The target was the amino-acid-binding protein AabA from Dichelobacter nodosus.

Target sequence: AADVYRIIRNYPELMPVSYMDEKGSPTGFETELIRKIAEQAQLDLKEEFVANFGDTLTALENGKADLAMATISVTPARQQIFDFTTPYFRVNPFAFITKDDSIKTIQDLANKKVSVWTGSNHEQKIKEIQKEGTGSVIPAKSIFLAVKAVIQGEADVAVGDDAYMLNFADRYKQHNLKAVIDRSTEPESYAIAVRKGDQALKKKIDDALLQLKRDGTIDALTKKWYPNRT

Starting binder sequence: MKKPVIKIDEKENRVVLEINGVDYVFDLPKDPEKLAKKMEEIDNYFAKVLFNVGNKEDPEEKIKELRKKNKKEFKKLLKELKKALKKQ

Computed backbone of the complex, before any changes:
């Protein structure tokens, strides 16, 4: 094919989903999966990394990209704006990194200082929870900075998806951080976002995903990057 | 690590930073005050990617150290970015 398709990716700071290896090259679950999809679908994909999650969705919405793959949960609101491929990963959307033993569920955040990644769907959800409470949202330019705010006492809790948040408890256990998952909320799924109406491109990726599920590639990648989920 | 290459995508009004064959893209706001802030973010992004500090403990502190040690290099990169934007 002569066409080059542009796929927007988040800046690779989300170990083990999408991050930079020791040599400074992008790696991780999503990075390896998208390259397998491109190979399977015989697509010429040009990966473009942006610093901010909100920039990812904006780029796709404004026609500056054909696809986006960046820990994007499928939600009804997003389905109004984008089409989505078959999901490739199941996620618990409310994982907490905190030193505070009282935090168990999202409702416990009503009166807390909560750090979140700027532009994430968590930011709006926490603001809704805090509408009648005394808590506040501390937006951060990266998930690492959201967690750093907890380490430094500027926030009580950092919130994000379990896919990348659980790594921080292990990585920074010397700071007495713990990971808590609120399992009372519904799980979500990650999928590749496609510009609304591009059914041909969506079909090519869906067909590739189906084959990669059938031949065990996705299962192998999941076991490689998330061994504790198997 | 290969030296970064700064490109202007005039059609899309973007700055593209290429490092090791990987493109990192930044939209350019039209508002001068927002542009100045965006330039600072791009400069910090250069530091994160160029020195692979995004996955390190306390990357902001490491960036400060690296800017101090490499003051001339960071000034050169910012000057190249400003020059690339003027050719737009």
């Amino acid at each position: 094919a002569a066409d080059v398709y542009r796929i927007i990716r988040n800046y690779p700071e989300l170990m083990p989903v999408s991050y930079m290896d020791e040599k400074g090259s992008p790696t991780g679950f999503e990075t390896e999966l998208i390259r397998k999809i491109a190979e399977q679908a015989q697509l010429d994909l040009k990966e473009e990394f942006v610093a901010n999650f909100g920039d990812t969705l904006t780029a796709l919405e404004n026609g500056k990209a054909d696809l986006a793959m960046a820990t994007i949960s499928v939600t009804p609101a997003r389905q109004q704006i984008f089409d989505f491929t078959t999901p490739y990963f199941r996620v618990n959307p409310f994982a907490f990194i905190t030193k505070d033993d009282s935090i168990k569920t999202i409702q416990d955040l009503a009166n807390k200082k909560v750090s979140v990644w700027t532009g994430s769907n968590h930011e709006q959800k926490i603001k809704e929870i805090q509408k009648e409470g005394t808590g506040s949202v501390i937006p951060a330019k990266s998930i690492f900075l959201a967690v750093k705010a907890v380490i430094q006492g500027e926030a009580d809790v950092a919130v994000g998806d379990d896919a990348y948040m659980l790594n921080f408890a292990d990585r920074y256990k010397q700071h007495n951080l713990k990971a808590v998952i609120d399992r009372s909320t519904e799980p979500e799924s990650y999928a590749i976002a496609v510009r609304k109406g591009d059914q041909a491109l969506k079909k090519k990726i869906d067909d590739a995903l189906l084959q990669l599920k059938r031949d065990g590639t996705i299962d192998a990648l999941t076991k490689k990057w998330y061994p504790n989920r198997t | 690590m290969k030296k970064p290459v700064i490109k202007i995508d005039e059609k899309e009004n973007r700055v593209v930073l290429e490092i090791n064959g990987v493109d990192y893209v930044f939209d350019l706001p039209k508002d001068p005050e927002k542009l100045a802030k965006k330039m600072e973010e791009i400069d910090n992004y250069f530091a994160k990617v160029l020195f692979n500090v995004g996955n390190k403990e306390d990357p902001e502190e490491k960036i400060k150290e690296l800017r101090k040690k490499n003051k001339k290099e960071f000034k050169k990169l910012l000057k190249e970015l400003k020059k690339a934007l003027k050719k737009q």

Nothing was measured in a lab: every structure was computed, and each effect was judged from the predicted interface.

## Variant 1

The starting binder, the first reference, received Val22 to Lys, Phe26 to Met and Asn52 to Gly. On its third strand, Val22 had rested against target Pro26 and Phe49, while Phe26 had no steady contact. Loop residue Asn52 had hydrogen-bonded to the target's Asp21 backbone.

Predicted binding was far stronger, and this became the reference. In a shifted pose, Lys22 kept target Phe49 and formed a salt bridge with Glu47, while Met26 and Gly52 only grazed the target. Lysine plausibly suited this spot by offering both a hydrocarbon stem and a charged tip, though no edit was tested alone.

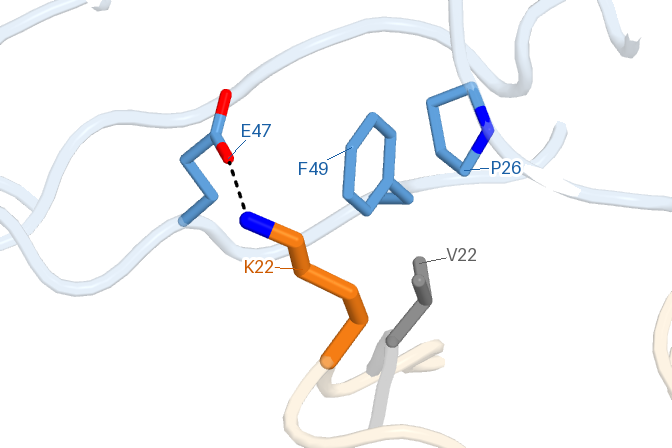
Val22 to Lys beside target Pro26, Glu47 and Phe49, with the old side chain gray, the new one orange and target residues blue. The close-ups each come from a single predicted structure, whose polar contacts are dashed; a bond that most other predictions lack is treated as absent in the text.

## Variant 2

The edits were Asp23 to Glu and Tyr45 to Arg. Strand residue Asp23 had formed a salt bridge with target Lys46 and paired backbones with Phe49. Tyr45, on the first helix, had lain against target Tyr11, Val50 and Ala51 and hydrogen-bonded to the Phe49 backbone.

The pair was expected to hurt greatly, and the binder could not be placed reliably. Arginine may have fitted poorly on the largely nonpolar patch that the ring had covered.

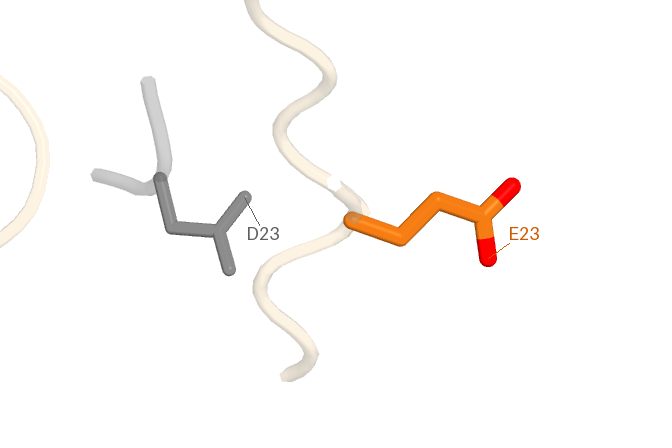
Asp23 to Glu, with the old binder overlaid on the new pose.

## Variant 3

Val53 to Glu and Lys56 to Gly altered the loop between the binder's helices. Val53 had made a backbone hydrogen bond to target Tyr11, and Lys56 had leaned on target Met15.

Predicted binding was much weaker, with no dependable pose. Added charge and glycine's flexibility may have unsettled the loop.

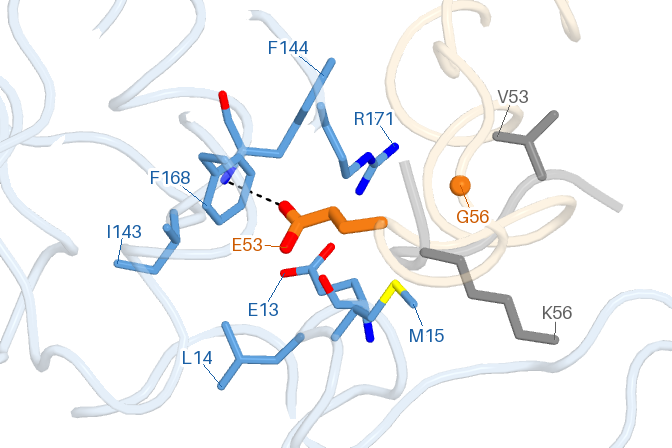
Val53 to Glu and Lys56 to Gly near target Glu13, Met15 and Arg171, with the old binder overlaid on the new pose.

## Variant 4

Tyr45 to Met came with Glu61 to Gln. Tyr45 had covered target Tyr11, Val50 and Ala51, whereas Glu61, on the second helix, had only brushed target Lys148.

These edits were predicted to impair binding severely, leaving the pose uncertain. Losing tyrosine's ring and hydroxyl seemed the likelier cause, given how little Glu61 had touched.

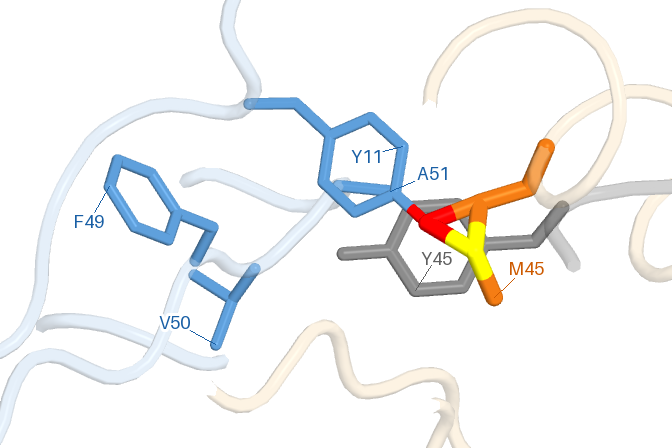
Tyr45 to Met beside target Tyr11, Phe49, Val50 and Ala51.

## Variant 5

This variant combined Lys22 to Arg, Tyr45 to Ile, Asn55 to His and Glu57 to Asp. Lys22 had paired with target Glu47, and Tyr45 had covered the target's Tyr11 patch. In the loop, Asn55 had contacted target Glu13 and Arg171, and Glu57 had grazed target Phe144.

Predicted binding was far weaker, and the pose moved. Arg22 kept the salt bridge but sat near the target's like-charged Arg35, while Ile45 retained only target Tyr11. Salt bridges to target Arg6 and from binder Asp27 also disappeared. These costs apparently outweighed His55's new hydrogen bonds to target Met20 and Glu22.

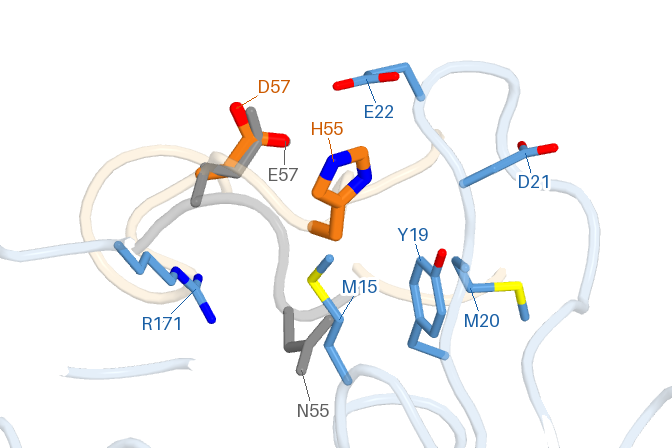
Asn55 to His and Glu57 to Asp near target Met20, Glu22 and Arg171, with the old binder overlaid on the new pose.

## Variant 6

Lys22 to Arg and Asp23 to Lys accompanied Gly54 to Met. The two strand residues had paired with target Glu47 and Lys46, respectively, and Gly54 had skimmed target Tyr11, Pro12 and Glu13.

The combination was expected to hurt badly, and no reliable pose emerged. Reversing the charge opposite target Lys46 probably turned attraction into repulsion.

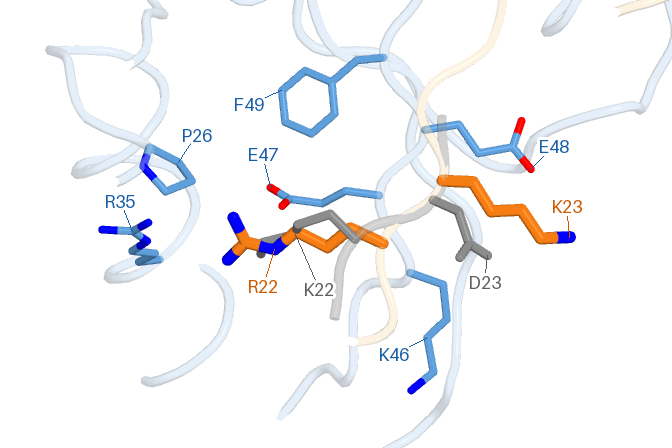
Asp23 to Lys and Lys22 to Arg near target Arg35, Lys46 and Glu47.

## Variant 7

Arg14 to Leu, on the second strand, and Asp58 to Phe, in the loop, replaced the salt-bridge partners of target Glu48 and Lys148, respectively.

Predicted binding was much weaker, and the binder's placement was unclear. Neither hydrophobic replacement could pair with a charge, which may explain the loss.

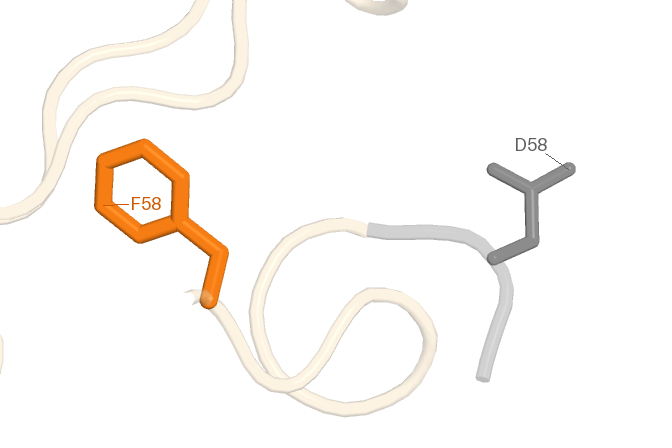
Asp58 to Phe, with the old binder overlaid on the new pose.

## Variant 8

The loop received Gly52 to Glu, Asn55 to Ser and Lys56 to Glu. Gly52 had lightly touched target Tyr11, Met20 and Gly24, Asn55 had met target Glu13 and Arg171, and Lys56 had rested on target Met15.

The set was predicted to impair binding greatly and gave no trustworthy pose. Crowding at position 52 or repulsion from target Glu13 could have contributed.

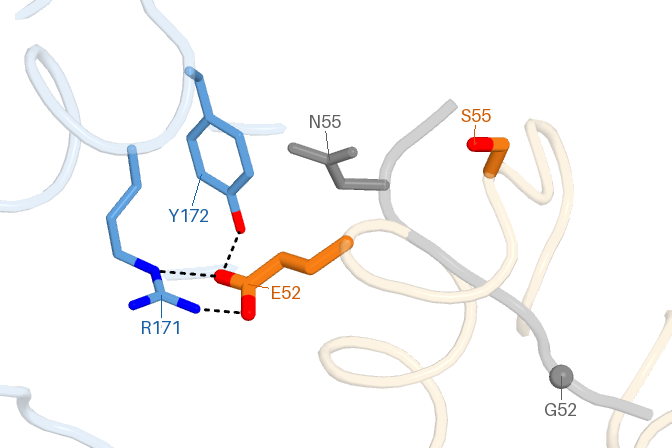
Asn55 to Ser and Gly52 to Glu with target Arg171 and Tyr172, the old binder overlaid on the new pose.

## Variant 9

Arg14 to Ile, Lys56 to Asn and Glu57 to Ile changed residues that had, respectively, paired with target Glu48, leaned on Met15 and brushed Phe144.

Predicted binding was far weaker, without a settled pose. As in variant 7, removing the partner of target Glu48 was a possible cause.

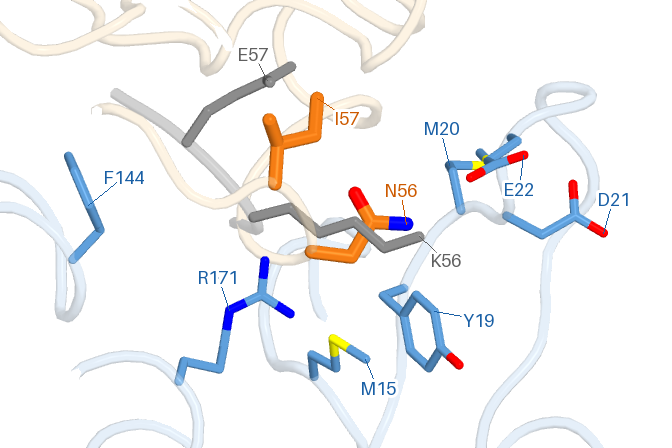
Lys56 to Asn and Glu57 to Ile near target Met15, Phe144 and Arg171.

## Variant 10

The edits were Asp23 to Gln, Tyr45 to Lys, Gly54 to Tyr and Asn55 to Gly. Asp23 had paired with target Lys46, Tyr45 had covered the target's Tyr11 patch, and both loop residues had bordered target Glu13.

Together they were expected to hurt severely, and the pose was unresolved. Giving up both a salt bridge and aromatic packing was probably costly.

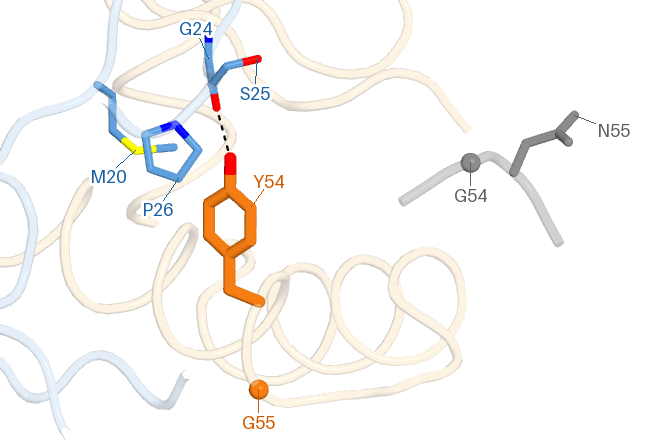
Asn55 to Gly and Gly54 to Tyr near target Met20, Gly24 and Pro26, with the old binder overlaid on the new pose.

## Variant 11

Lys56 to Val and Glu57 to Asp changed loop residues that had rested on target Met15 and grazed target Phe144, respectively.

The pair was predicted to improve binding and was carried into the new reference. Asp57 formed a salt bridge with target Arg171 and met Tyr172 through packing and a backbone hydrogen bond, while Val56 made only light contact. The new charge pair probably helped, but depended on context: Asp57 had not formed it in variant 5.

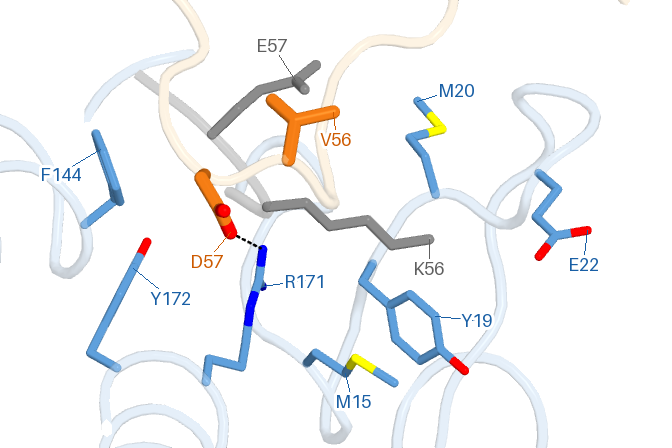
Lys56 to Val and Glu57 to Asp near target Phe144, Arg171 and Tyr172.

## Variant 12

Lys22 to Asn, Asn55 to Phe and Asp57 to Glu came next. Lys22 and Asp57 had formed salt bridges with target Glu47 and Arg171, and Asn55 had touched target Tyr19.

Predicted binding was essentially unchanged, so the reference stayed. Both bridges vanished, but Phe55 settled against target Met15, Phe168 and Arg171. Its broad ring may have compensated for the lost charge pairs.

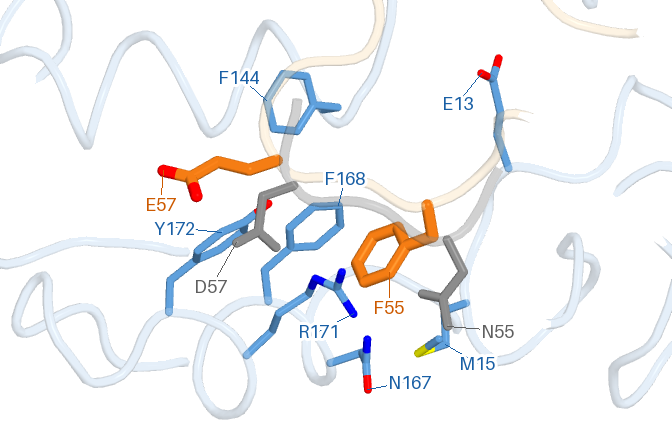
Asn55 to Phe and Asp57 to Glu near target Met15, Phe168, Arg171 and Tyr172.

## Variant 13

This variant carried Arg14 to Lys, Tyr45 to Arg, Gly52 to Lys and Gly54 to Tyr. Arg14 had paired with target Glu48, Tyr45 had covered the target's Tyr11 patch, and both glycines had skimmed target Tyr11 and Met20.

The edits were expected to hurt greatly, and no credible pose remained. Although position 14 stayed positive, losing Tyr45 and enlarging both glycines may have spoiled the fit.

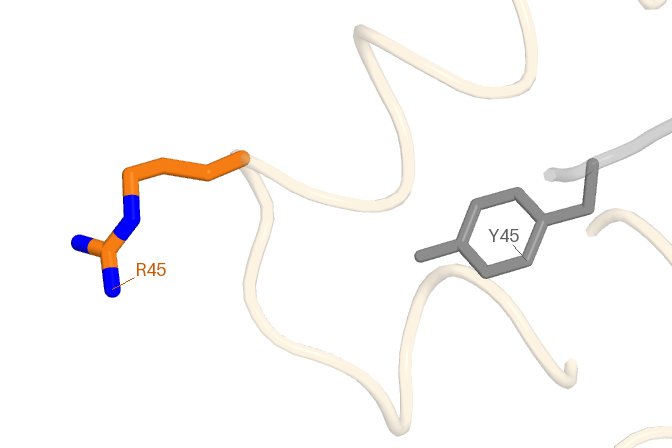
Tyr45 to Arg, with the old binder overlaid on the new pose.

## Variant 14

Pro4 to Phe and Ile19 to Tyr, at positions without steady target contacts, joined Val56 to Asp and Asp57 to Glu. Val56 had brushed target Phe144 and Arg171, while Asp57 had engaged target Arg171 and Tyr172.

Predicted binding was stronger, and all four edits entered the reference. Asp56 took over the salt bridge to target Arg171 and packed against it. Glu57 and Tyr19 touched the target only lightly, and Phe4 had no steady contact. Position 56 may have presented the acid better, although the contacts did not clearly explain the gain.

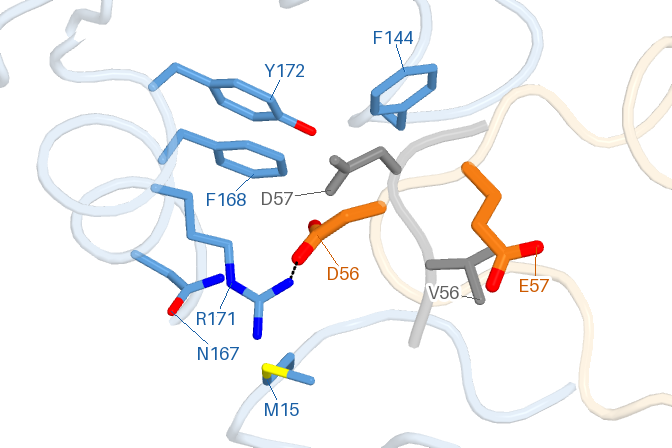
Asp57 to Glu and Val56 to Asp near target Phe144, Arg171 and Tyr172.

## Variant 15

The edits were Glu12 to Tyr, Asn20 to Trp, Tyr24 to Phe and Glu57 to Leu. Glu12 had paired with target Arg6, and Asn20 had hydrogen-bonded to the target's Lys23 backbone. Strand residue Tyr24 had nestled among target Tyr11, Met20 and Phe49, and Glu57 had grazed target Phe144.

Predicted binding was about the same, and the reference was kept. Tyr12 hydrogen-bonded to target Arg6, Trp20 met target Ser25, and Leu57 lay against target Arg171 and Tyr172, but Phe24 retained only target Phe49. Gains and losses presumably cancelled.

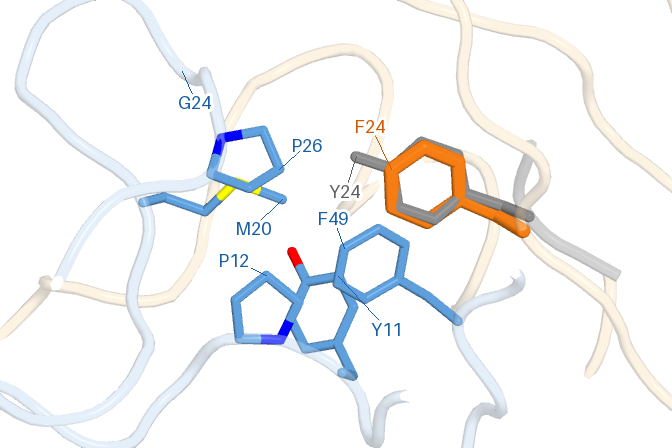
Tyr24 to Phe near target Tyr11, Met20 and Phe49.

## Variant 16

Asn20 to Ser, Asp27 to Tyr, Tyr45 to Ile and Asp56 to Met were combined. Asn20 had bonded to the target's Lys23 backbone, the aspartates had paired with target Lys64 and Arg171, and Tyr45 had covered the target's Tyr11 patch.

They were predicted to impair binding sharply. In a shifted pose, Tyr27 reached target Val50, Asp55 and Ala59, but Ser20 lacked steady contact, both salt bridges were gone, and Ile45 made no hydrogen bond to target Phe49. The new packing apparently could not replace those polar links.

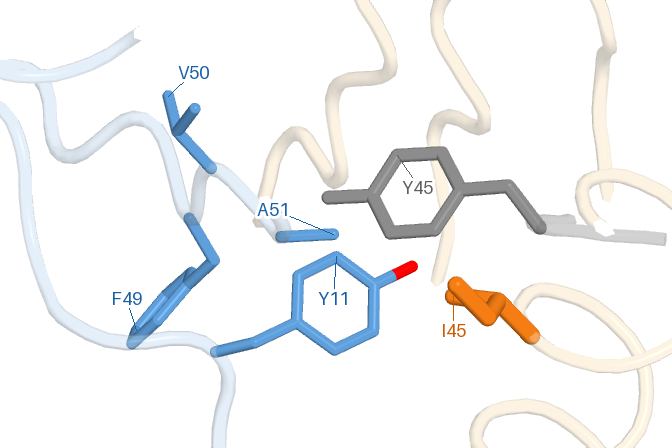
Tyr45 to Ile beside target Tyr11, Phe49, Val50 and Ala51.

## What the predictions favored

Variant 14 was best overall, with far stronger predicted binding than the start. It carried Pro4 to Phe, Ile19 to Tyr, Val22 to Lys, Phe26 to Met, Asn52 to Gly and Lys56 to Asp.

Final sequence: MKKFVIKIDEKENRVVLEYNGKDYVMDLPKDPEKLAKKMEEIDNYFAKVLFGVGNDEDPEEKIKELRKKNKKEFKKLLKELKKALKKQ

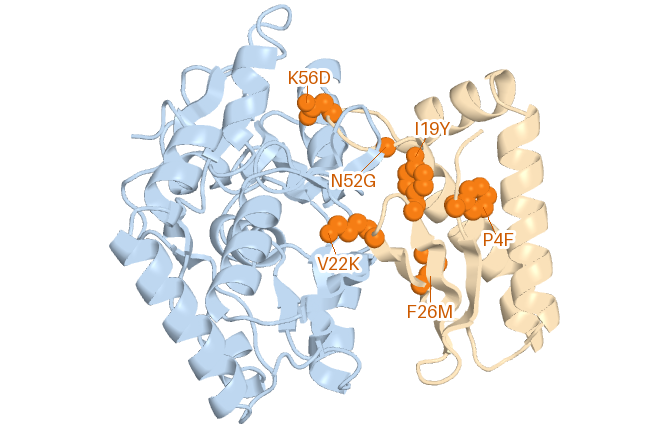
The final complex, with the target pale blue, the binder pale orange and side chains differing from the start as orange spheres.

The predictions favored a binder strand pairing backbones with target Phe49 through positions 23 and 25, an aromatic ring at 24, and tyrosine at 45 over target Tyr11, Val50 and Ala51. Around this core they favored complementary charges: binder Arg14, Lys22, Asp23, Asp27 and Asp58 opposite target Glu48, Glu47, Lys46, Lys64 and Lys148, respectively, plus an aspartate at 56 or 57 able to reach target Arg171.

Binder positions 12, 20 and 57 tolerated quite different side chains. The changes to avoid were replacing binder Arg14, Asp23 or Tyr45 and enlarging Gly52 or Gly54. Every variant that did so had far weaker predicted binding, although each also carried other edits.